Side-chain changes in a nanobody designed against a DUF2190 family protein

Target, a DUF2190 family protein: MATITSTTLQGAGGRVVTRTTLTTSDTFTYNQNKGAILILDNVTAGALTVVIDGAGGSTVPVTGIGNVDVTAGYSTGSIAAGACVAIPLDSVFQYLQGVIAVTGGTGIKATLVEY

Starting nanobody binder, numbered sequentially along the chain: QVQLQESGGGLVQAGGSLTLSCAVSGLTVSTYPIGWFRQAPGKEREFVAAIEWHGGHTYYTDSVKGRFTISRDNAKNTVFLQMNSLKPEDTAVYYCAALKYFNLYTLGLDESYDYWGQGTQVTVSS

The predicted pose of the binder on its target:
């Protein structure tokens, strides 16, 4: 279990980002409205599906829709070997309540950036 | 040019089933969220269901959960709405629409959608 630590991008200049190698279950802190992006670089030899689950298995009311079941977490779908995906976390913040677990991504290089 | 074309509407008895299709051109259904909305006479247009891009997550308004299923066929660039156990209150014009950027808090808001079909009538008789 690892903590995926964020790199703050606000301010001038480039900066070194932290790349965290995922294990069976890892965690991160979601800071809403910070432009948080989770980048998942599948450097492994096989396709992997990553699930991000912050809620303790509940429903969340969403304006215009009704009750959304976030129990299963937010799935990336299949990330092919060698592919890299970026997830704008504010777009799925309803899944990111409480302690956030990242599963299914063993060996993936994760980068969390905030602005 | 982006075009969305609904088909499959019609008259059906309560308890029956109907499948709506949304053929999309000018956009790829695997990269744009596609939603279904409906408008009954004298009512505001309301969200029914949507499917988001890469992860394929599906979302439903409460009154259709367990009865309606949204799906897509990426090879045909088409989204489907399977409607089972239809009720008279499901009677409406059904529209498909495309959302330029997936965002769960705007997914159910018709004013957030950029492209719309012309609609197909579904009538459920008692």
């Amino acid at each position: 279990m690892a903590t995926i630590t964020s790199t703050t991008l606000q301010g001038a200049g480039g900066r070194v980002v932290t790349r965290t190698t995922l294990t069976t279950s890892d965690t991160f802190t979601y800071n809403q409205n910070k432009g948080a992006i989770l980048i998942l670089d599948n450097v492994t030899a096989g396709a992997l599906t990553v699930v991000i689950d912050g809620a303790g298995g509940s429903t969340v009311p969403v304006t215009g829709i009704g009750n959304v079941d976030v129990t299963a977490g937010y799935s990336t779908g299949s990330i092919a070997a060698g592919a890299c995906v970026a997830i704008p976390l504010d777009s799925v913040f309803q899944y990111l309540q409480g302690v956030i677990a990242v599963t299914g991504g063993t060996g993936i290089k994760a980068t969390l950036v905030e602005y | 040019q982006v075009q969305l074309q609904e088909s499959g509407g019609g008259l059906v008895q309560a308890g029956g089933s109907l499948t709506l299709s949304c053929a999309v051109s000018g956009l790829t259904v695997s990269t744009y969220p596609i939603g279904w909305f409906r408008q009954a006479p004298g009512k505001e247009r309301e969200f029914v269901a949507a499917i988001e891009w890469h992860g394929g997550h599906t979302y439903y308004t409460d009154s259709v959960k367990g009865r309606f299923t949204i799906s897509r066929d990426n090879a045909k660039n088409t989204v489907f709405l399977q409607m089972n156990s239809l009720k008279p209150e499901d009677t409406a014009v059904y529209y498909c629409a495309a959302l330029k950027y997936f965002n769960l808090y705007t997914l159910g808001l018709d004013e957030s959608y950029d492209y719309w079909g012309q609609g197909t009538q579904v009538t459920v008789s008692s």

All structures here are predicted, and every binding outcome is computed from them rather than measured.

The first mutant combines G55L in the binder's CDR2 with F102T, L107F and G108F in its CDR3. In short, binding is likely much worse than for the starting design, which serves as the reference. In the reference, binder F102 rests against V92 in a target helix, and binder L107 against I65 in a target strand. The glycines make only glancing contact, G55 with the target's S75–G77 loop and G108 with target G64 and I65. The mutant cannot be placed reliably on the target, so its contacts are unknown and no single change can be blamed. None is kept.

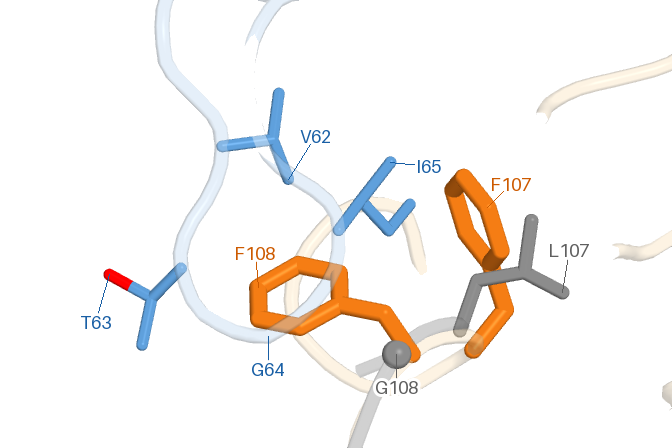
G108F and L107F are overlaid on the earlier design's pose near target V62, T63, G64 and I65, with old side chains gray, new ones orange and target residues blue. Only one of the repeated predictions is pictured each time, with dashes for its possible hydrogen bonds; the description keeps to bonds found in a majority of the models.

The next mutant carries G108L alone. The model indicates that it greatly weakens the interface, and it yields no dependable bound structure. Binder G108 only grazes target G64 and I65, but light contact need not mean spare room. Glycine fits where a side chain would collide and allows backbone angles that other residues disfavor, and leucine may forfeit either advantage. Glycine is retained.

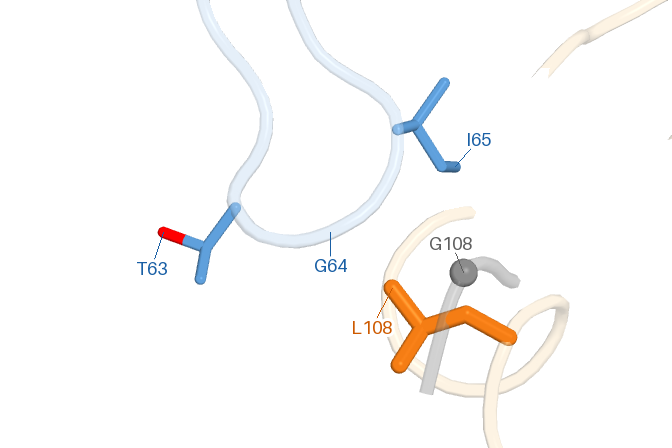
G108L is shown with target T63, G64 and I65.

A mutant with H57R and Y59I in CDR2 and Y105F and L109V in CDR3 is set against the reference, and its predicted binding is far inferior. In the reference, binder H57 lies against target Y74 and S75 and hydrogen-bonds to the S75 backbone, while binder Y59 contacts target V68 and hydrogen-bonds to target Y95. Binder Y105 brushes target T63 and Q94, and binder L109 rests on T63. Isoleucine cannot reproduce the tyrosine's hydrogen bond, and arginine has a very different reach from histidine. The CDR2 changes are thus plausible causes, but with four changes and no reliable pose the cause stays open. All are dropped.

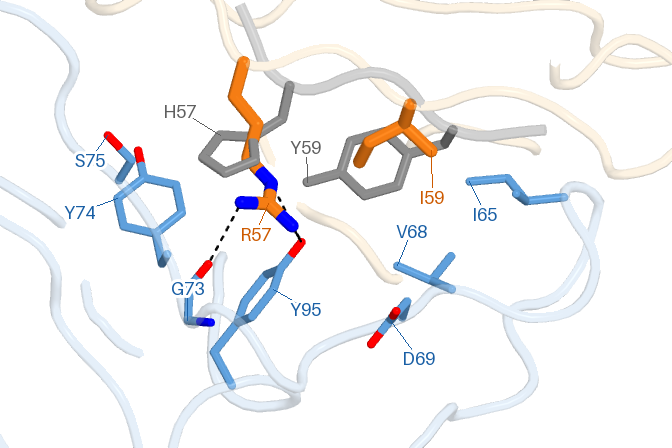
H57R and Y59I are shown with target residues including V68, Y74, S75 and Y95.

Taken by itself, G108F is predicted to be strongly unfavorable for binding. The binder's light touch on target G64 and I65 gives way to an uncertain placement, as it does with leucine. An aromatic ring evidently suits this spot no better than a branched aliphatic chain, and this change would be enough to account for the first mutant's result. The reference stands.

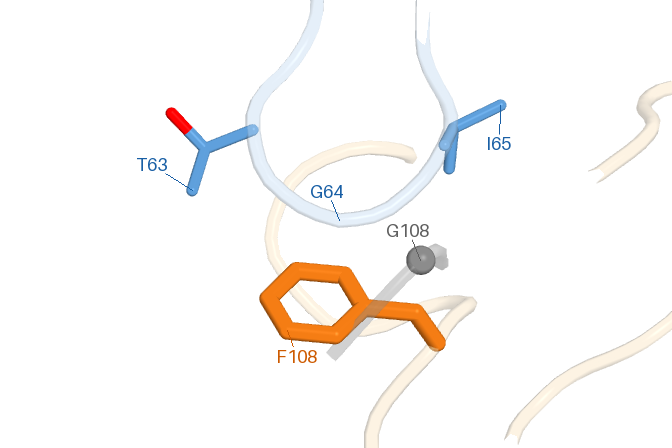
G108F is shown beside target T63, G64 and I65.

In the G108R mutant, the binder's predicted hold on the target is much weaker. Arginine is flexible and charged, yet it too leaves the model without a trustworthy complex. Since such different side chains fare alike, the likely requirement next to target G64 and I65 is glycine's small size or backbone freedom. G108 stays.

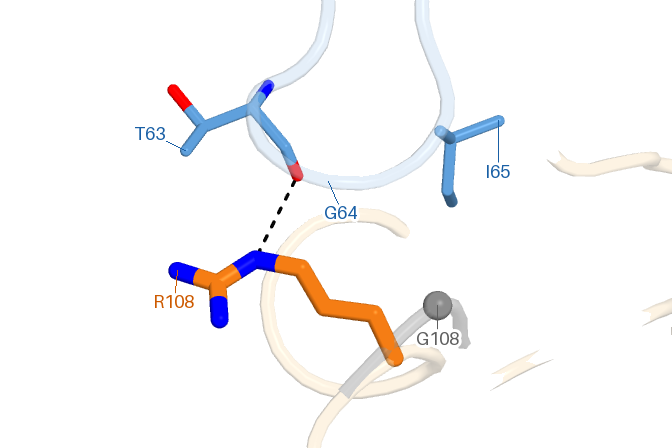
The G108R change is shown near target T63, G64 and I65.

The CDR3 change Y105L comes next, and it is predicted to bind more tightly than the reference. Binder Y105 merely skims target T63 and Q94, whereas L105 settles against F93 in the target helix. A compact nonpolar side chain probably fits this hydrophobic surface better than a long ring with a polar tip. Elsewhere, binder E52 gains a hydrogen bond to target Y74, and binder L104 exchanges its contact with target Y95 for one with target V62, so part of the benefit may be indirect. The Y105L mutant becomes the reference.

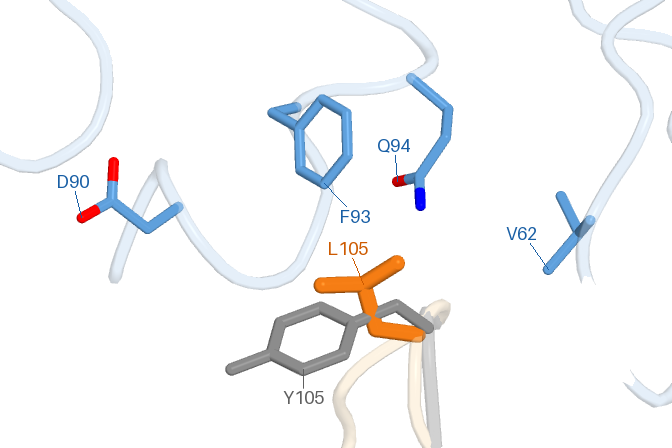
Y105L is shown with target V62, D90, F93 and Q94.

For G55Q in CDR2, the short answer is likely worse binding. Where binder G55 only grazes the target's S75–G77 loop, Q55 presses against T76 and G77, and binder F102 picks up a contact with target S91. The added contacts do not explain the decline. One possibility is that CDR2 needs glycine's flexibility, and another is that the amide is shielded from water without finding a hydrogen-bond partner. The change is not kept.

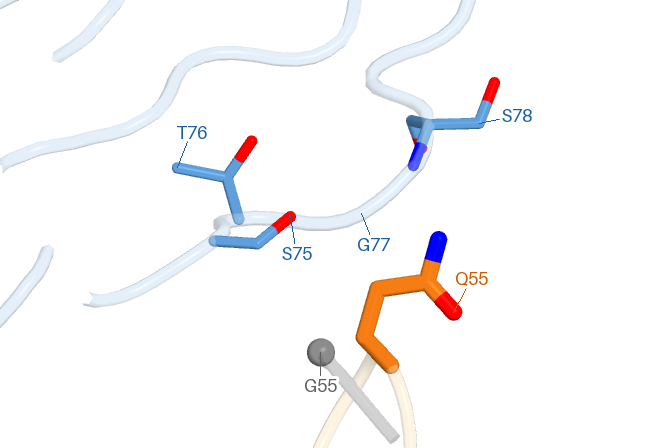
G55Q is shown with the target stretch S75, T76, G77 and S78.

The following mutant alters CDR3 with L104Y, L105G, G108Y and L109F. According to the model, the set severely weakens the interface, and no credible pose emerges. In the reference, binder L104 contacts target V62 and Q94 and shares a backbone hydrogen bond with target S91. Binder L105 and L109 rest on target F93 and T63, respectively. L105G removes the side chain that meets F93, and G108Y adds bulk where every replacement so far has been costly. The latter could suffice, although the effects cannot be separated here. The reference is unchanged.

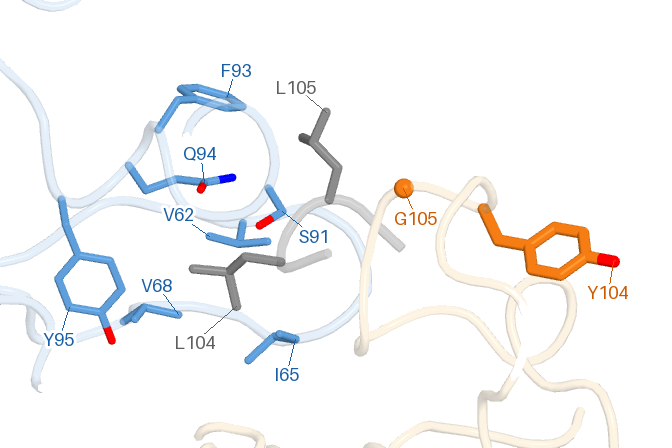
L104Y and L105G are overlaid on the earlier design's pose among target residues including V62, S91, F93, Q94 and Y95.

When the single mutant L104Y is compared with the reference, its computed binding is inferior. Y104 lies against target G35 and D90, giving up the leucine's contacts with target V62 and Q94 and its backbone bond to target S91. Binder F102 and N103 also leave target V92 and S91, and binder T61 loses its hydrogen bond to the target I65 backbone. New contacts form from binder E52, W53 and Y59 to target Y74, V85 and I65, respectively, but apparently do not compensate. The tyrosine seems too large for the leucine's site, displacing CDR3 along the helix. L104 is retained.

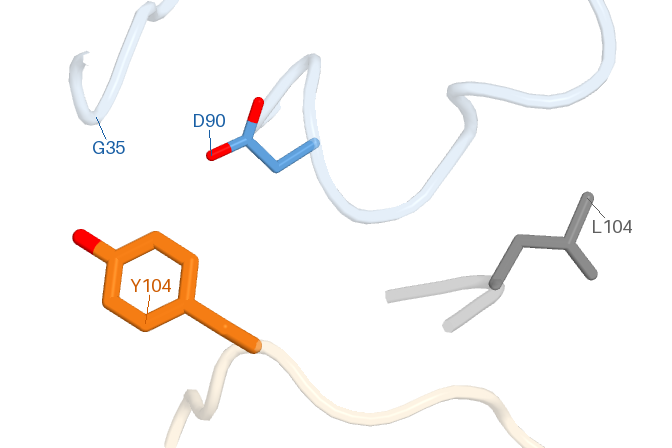
L104Y is shown near target G35 and D90, with the old binder overlaid on the new pose.

L109F, on its own, has essentially no predicted effect on binding. Like the leucine, binder F109 rests on target T63, and it also reaches target G64. Binder E52 and D62 gain contacts with target Y74 and G66, while binder L104 loses target V62. This CDR3 position appears to have room for a ring but to gain nothing overall from it. The reference keeps L109.

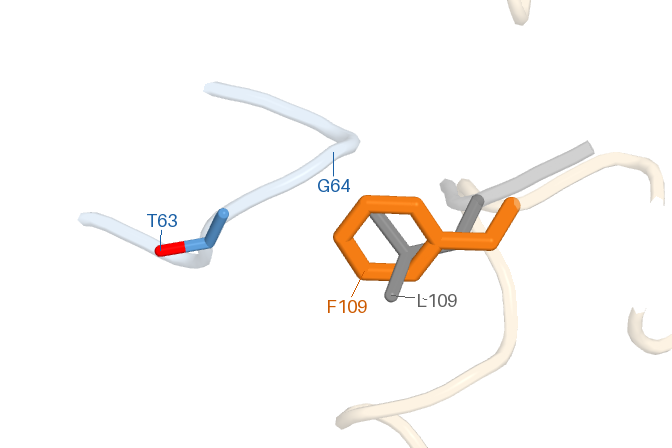
L109F is shown with target T63 and G64.

With L107F alone, the binder's grip on the target is modelled as much weaker. F107 still contacts target I65, as the leucine does, so the differences lie elsewhere. Binder D62 loses a hydrogen bond to target N67 and binder L104 loses target V62, while binder E52 and H57 gain contacts with target Y74 and Y95. These shifts hardly explain so large a drop. Target I65 also meets binder F47 in the framework, and a rigid ring may be difficult to fit into that shared space. The change is discarded.

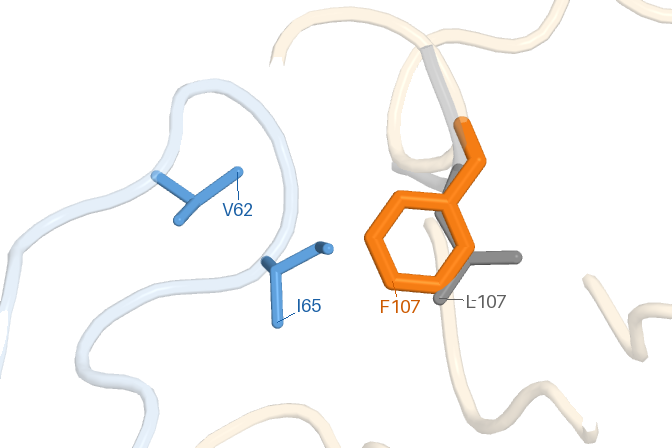
L107F is shown with target V62 and I65.

The CDR2 change Y59F is considered next, and its modelled binding is probably looser than that of the reference. F59 keeps the contact with target V68 but lacks the hydroxyl that hydrogen-bonds to target Y95. Binder E52 also loses its hydrogen bond to target Y74, and binder D62 its hydrogen bonding to target N67, with only a new contact between binder F102 and target S91 in return. The hydroxyl may therefore help to hold neighboring polar groups in register. Y59 stays.

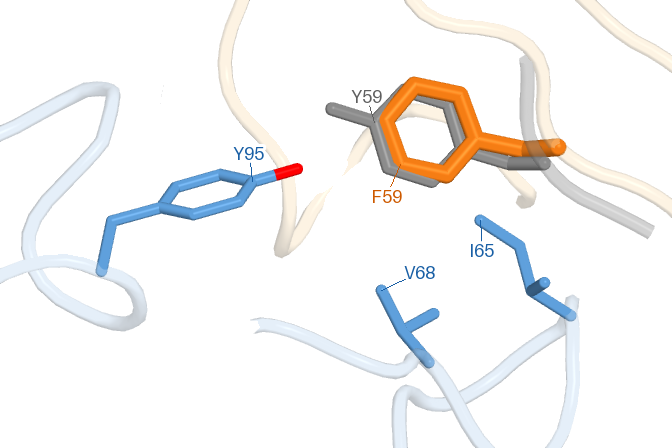
Y59F is shown with target I65, V68 and Y95.

For H54F, also in CDR2, the brief verdict is likely better binding. Binder H54 hydrogen-bonds to the backbone of target T76. F54 gives up that bond but lies against target Y74 and T76 in the loop and V85 and I87 in a strand, and binder E52 adds close contact with Y74. This patch is largely nonpolar, so covering it with a phenyl ring is probably worth more than the histidine's polar bond. H54F joins Y105L in the reference.

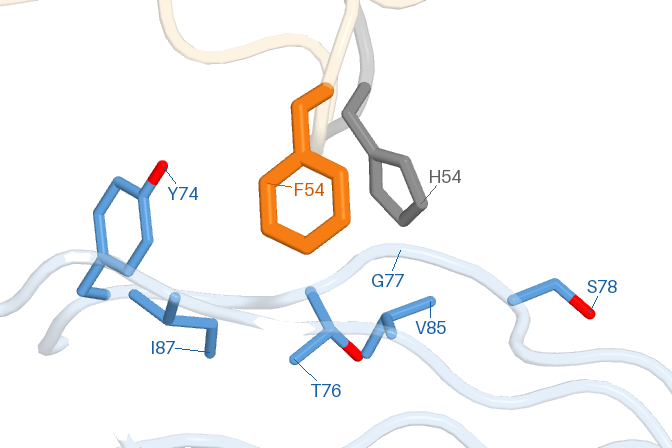
H54F is shown with target residues including Y74, T76, V85 and I87.

Another mutant combines W53G in CDR2 with L99A, E111D and Y113W in CDR3. The model suggests that together they strengthen the interface. None of these binder positions touches the target consistently, before or after. Binder L104 regains its contact with target Y95, and binder F102 loses a backbone hydrogen bond to target S91. The contacts offer no clear explanation, although the changes may alter how the loops are supported. No one change can be credited, and all four pass into the reference.

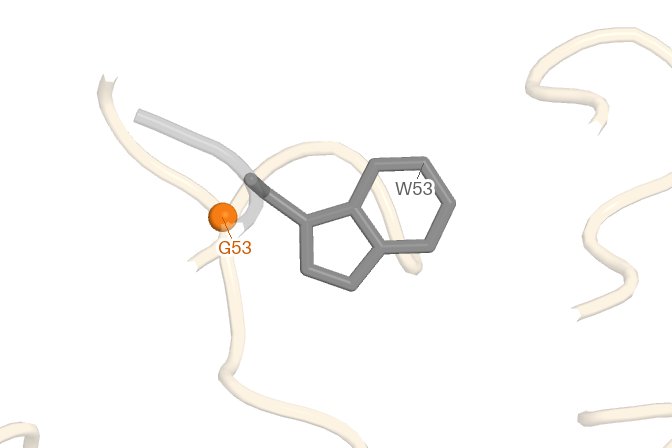
W53G is shown, with no target residue near enough to be drawn.

The F102S mutant is measured computationally against this reference, and its predicted binding is far inferior. Binder F102 covers target V92, whereas S102 only brushes target S91. Binder E52 loses both its hydrogen bond and its close contact with target Y74, and binder T61 loses its bond to the target I65 backbone, although binder L104 gains target V62 and V68. A small polar side chain apparently cannot replace the ring as an anchor on the helix, which would also fit the earlier mutant containing F102T. F102 is retained.

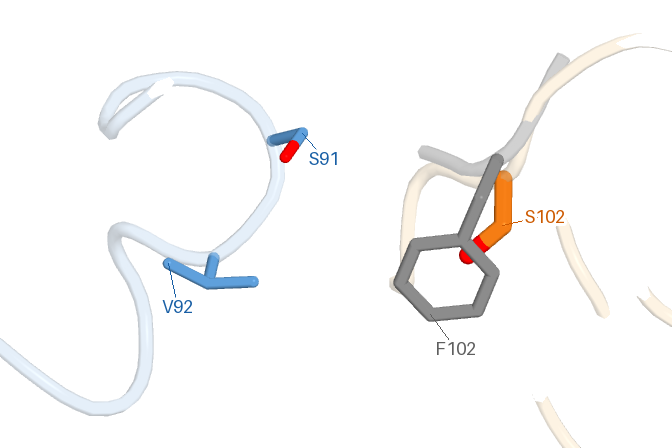
F102S is shown with target S91 and V92.

The best design overall carries W53G, H54F, L99A, Y105L, E111D and Y113W. Its interface is modelled with confidence, and it is predicted to bind far better than the starting design.

Final binder sequence: QVQLQESGGGLVQAGGSLTLSCAVSGLTVSTYPIGWFRQAPGKEREFVAAIEGFGGHTYYTDSVKGRFTISRDNAKNTVFLQMNSLKPEDTAVYYCAAAKYFNLLTLGLDDSWDYWGQGTQVTVSS

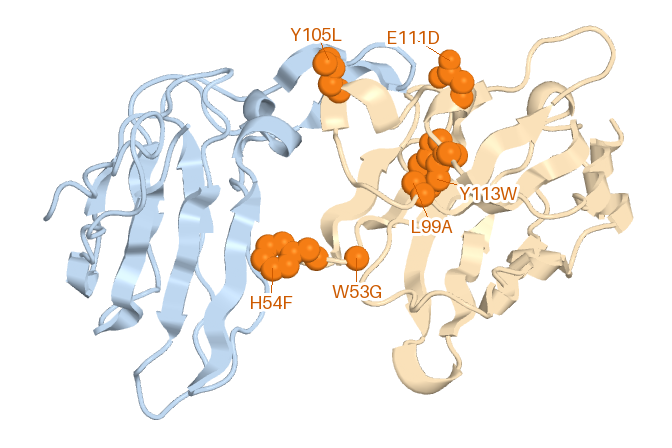
The whole final complex is shown with the target pale blue, the binder pale orange and the side chains that differ from the start as orange spheres.

The predictions favor a binder that covers this target's nonpolar patches with side chains of matching size. On the target helix, they favor binder F102 against V92, L104 against Q94 and Y95 with a backbone bond to S91, and L105 against F93. Target I65 is met by binder F47 and L107, and target T63 by either leucine or phenylalanine at binder position 109. The patch formed by target Y74, T76, V85 and I87 prefers phenylalanine to histidine at binder position 54.

Among the polar contacts, the predictions favor keeping the binder's Y59 hydroxyl for target Y95. The best design also has hydrogen bonds from binder E52 to target Y74, from binder H57 to the target S75 backbone, and from binder T61, D62 and K65 to the target backbone at I65 and N67, though none of these binder residues is changed in isolation. The predictions argue most strongly against replacing binder G108, enlarging L107 to phenylalanine or reducing F102 to serine, and also against tyrosine at 104 or glutamine in place of G55.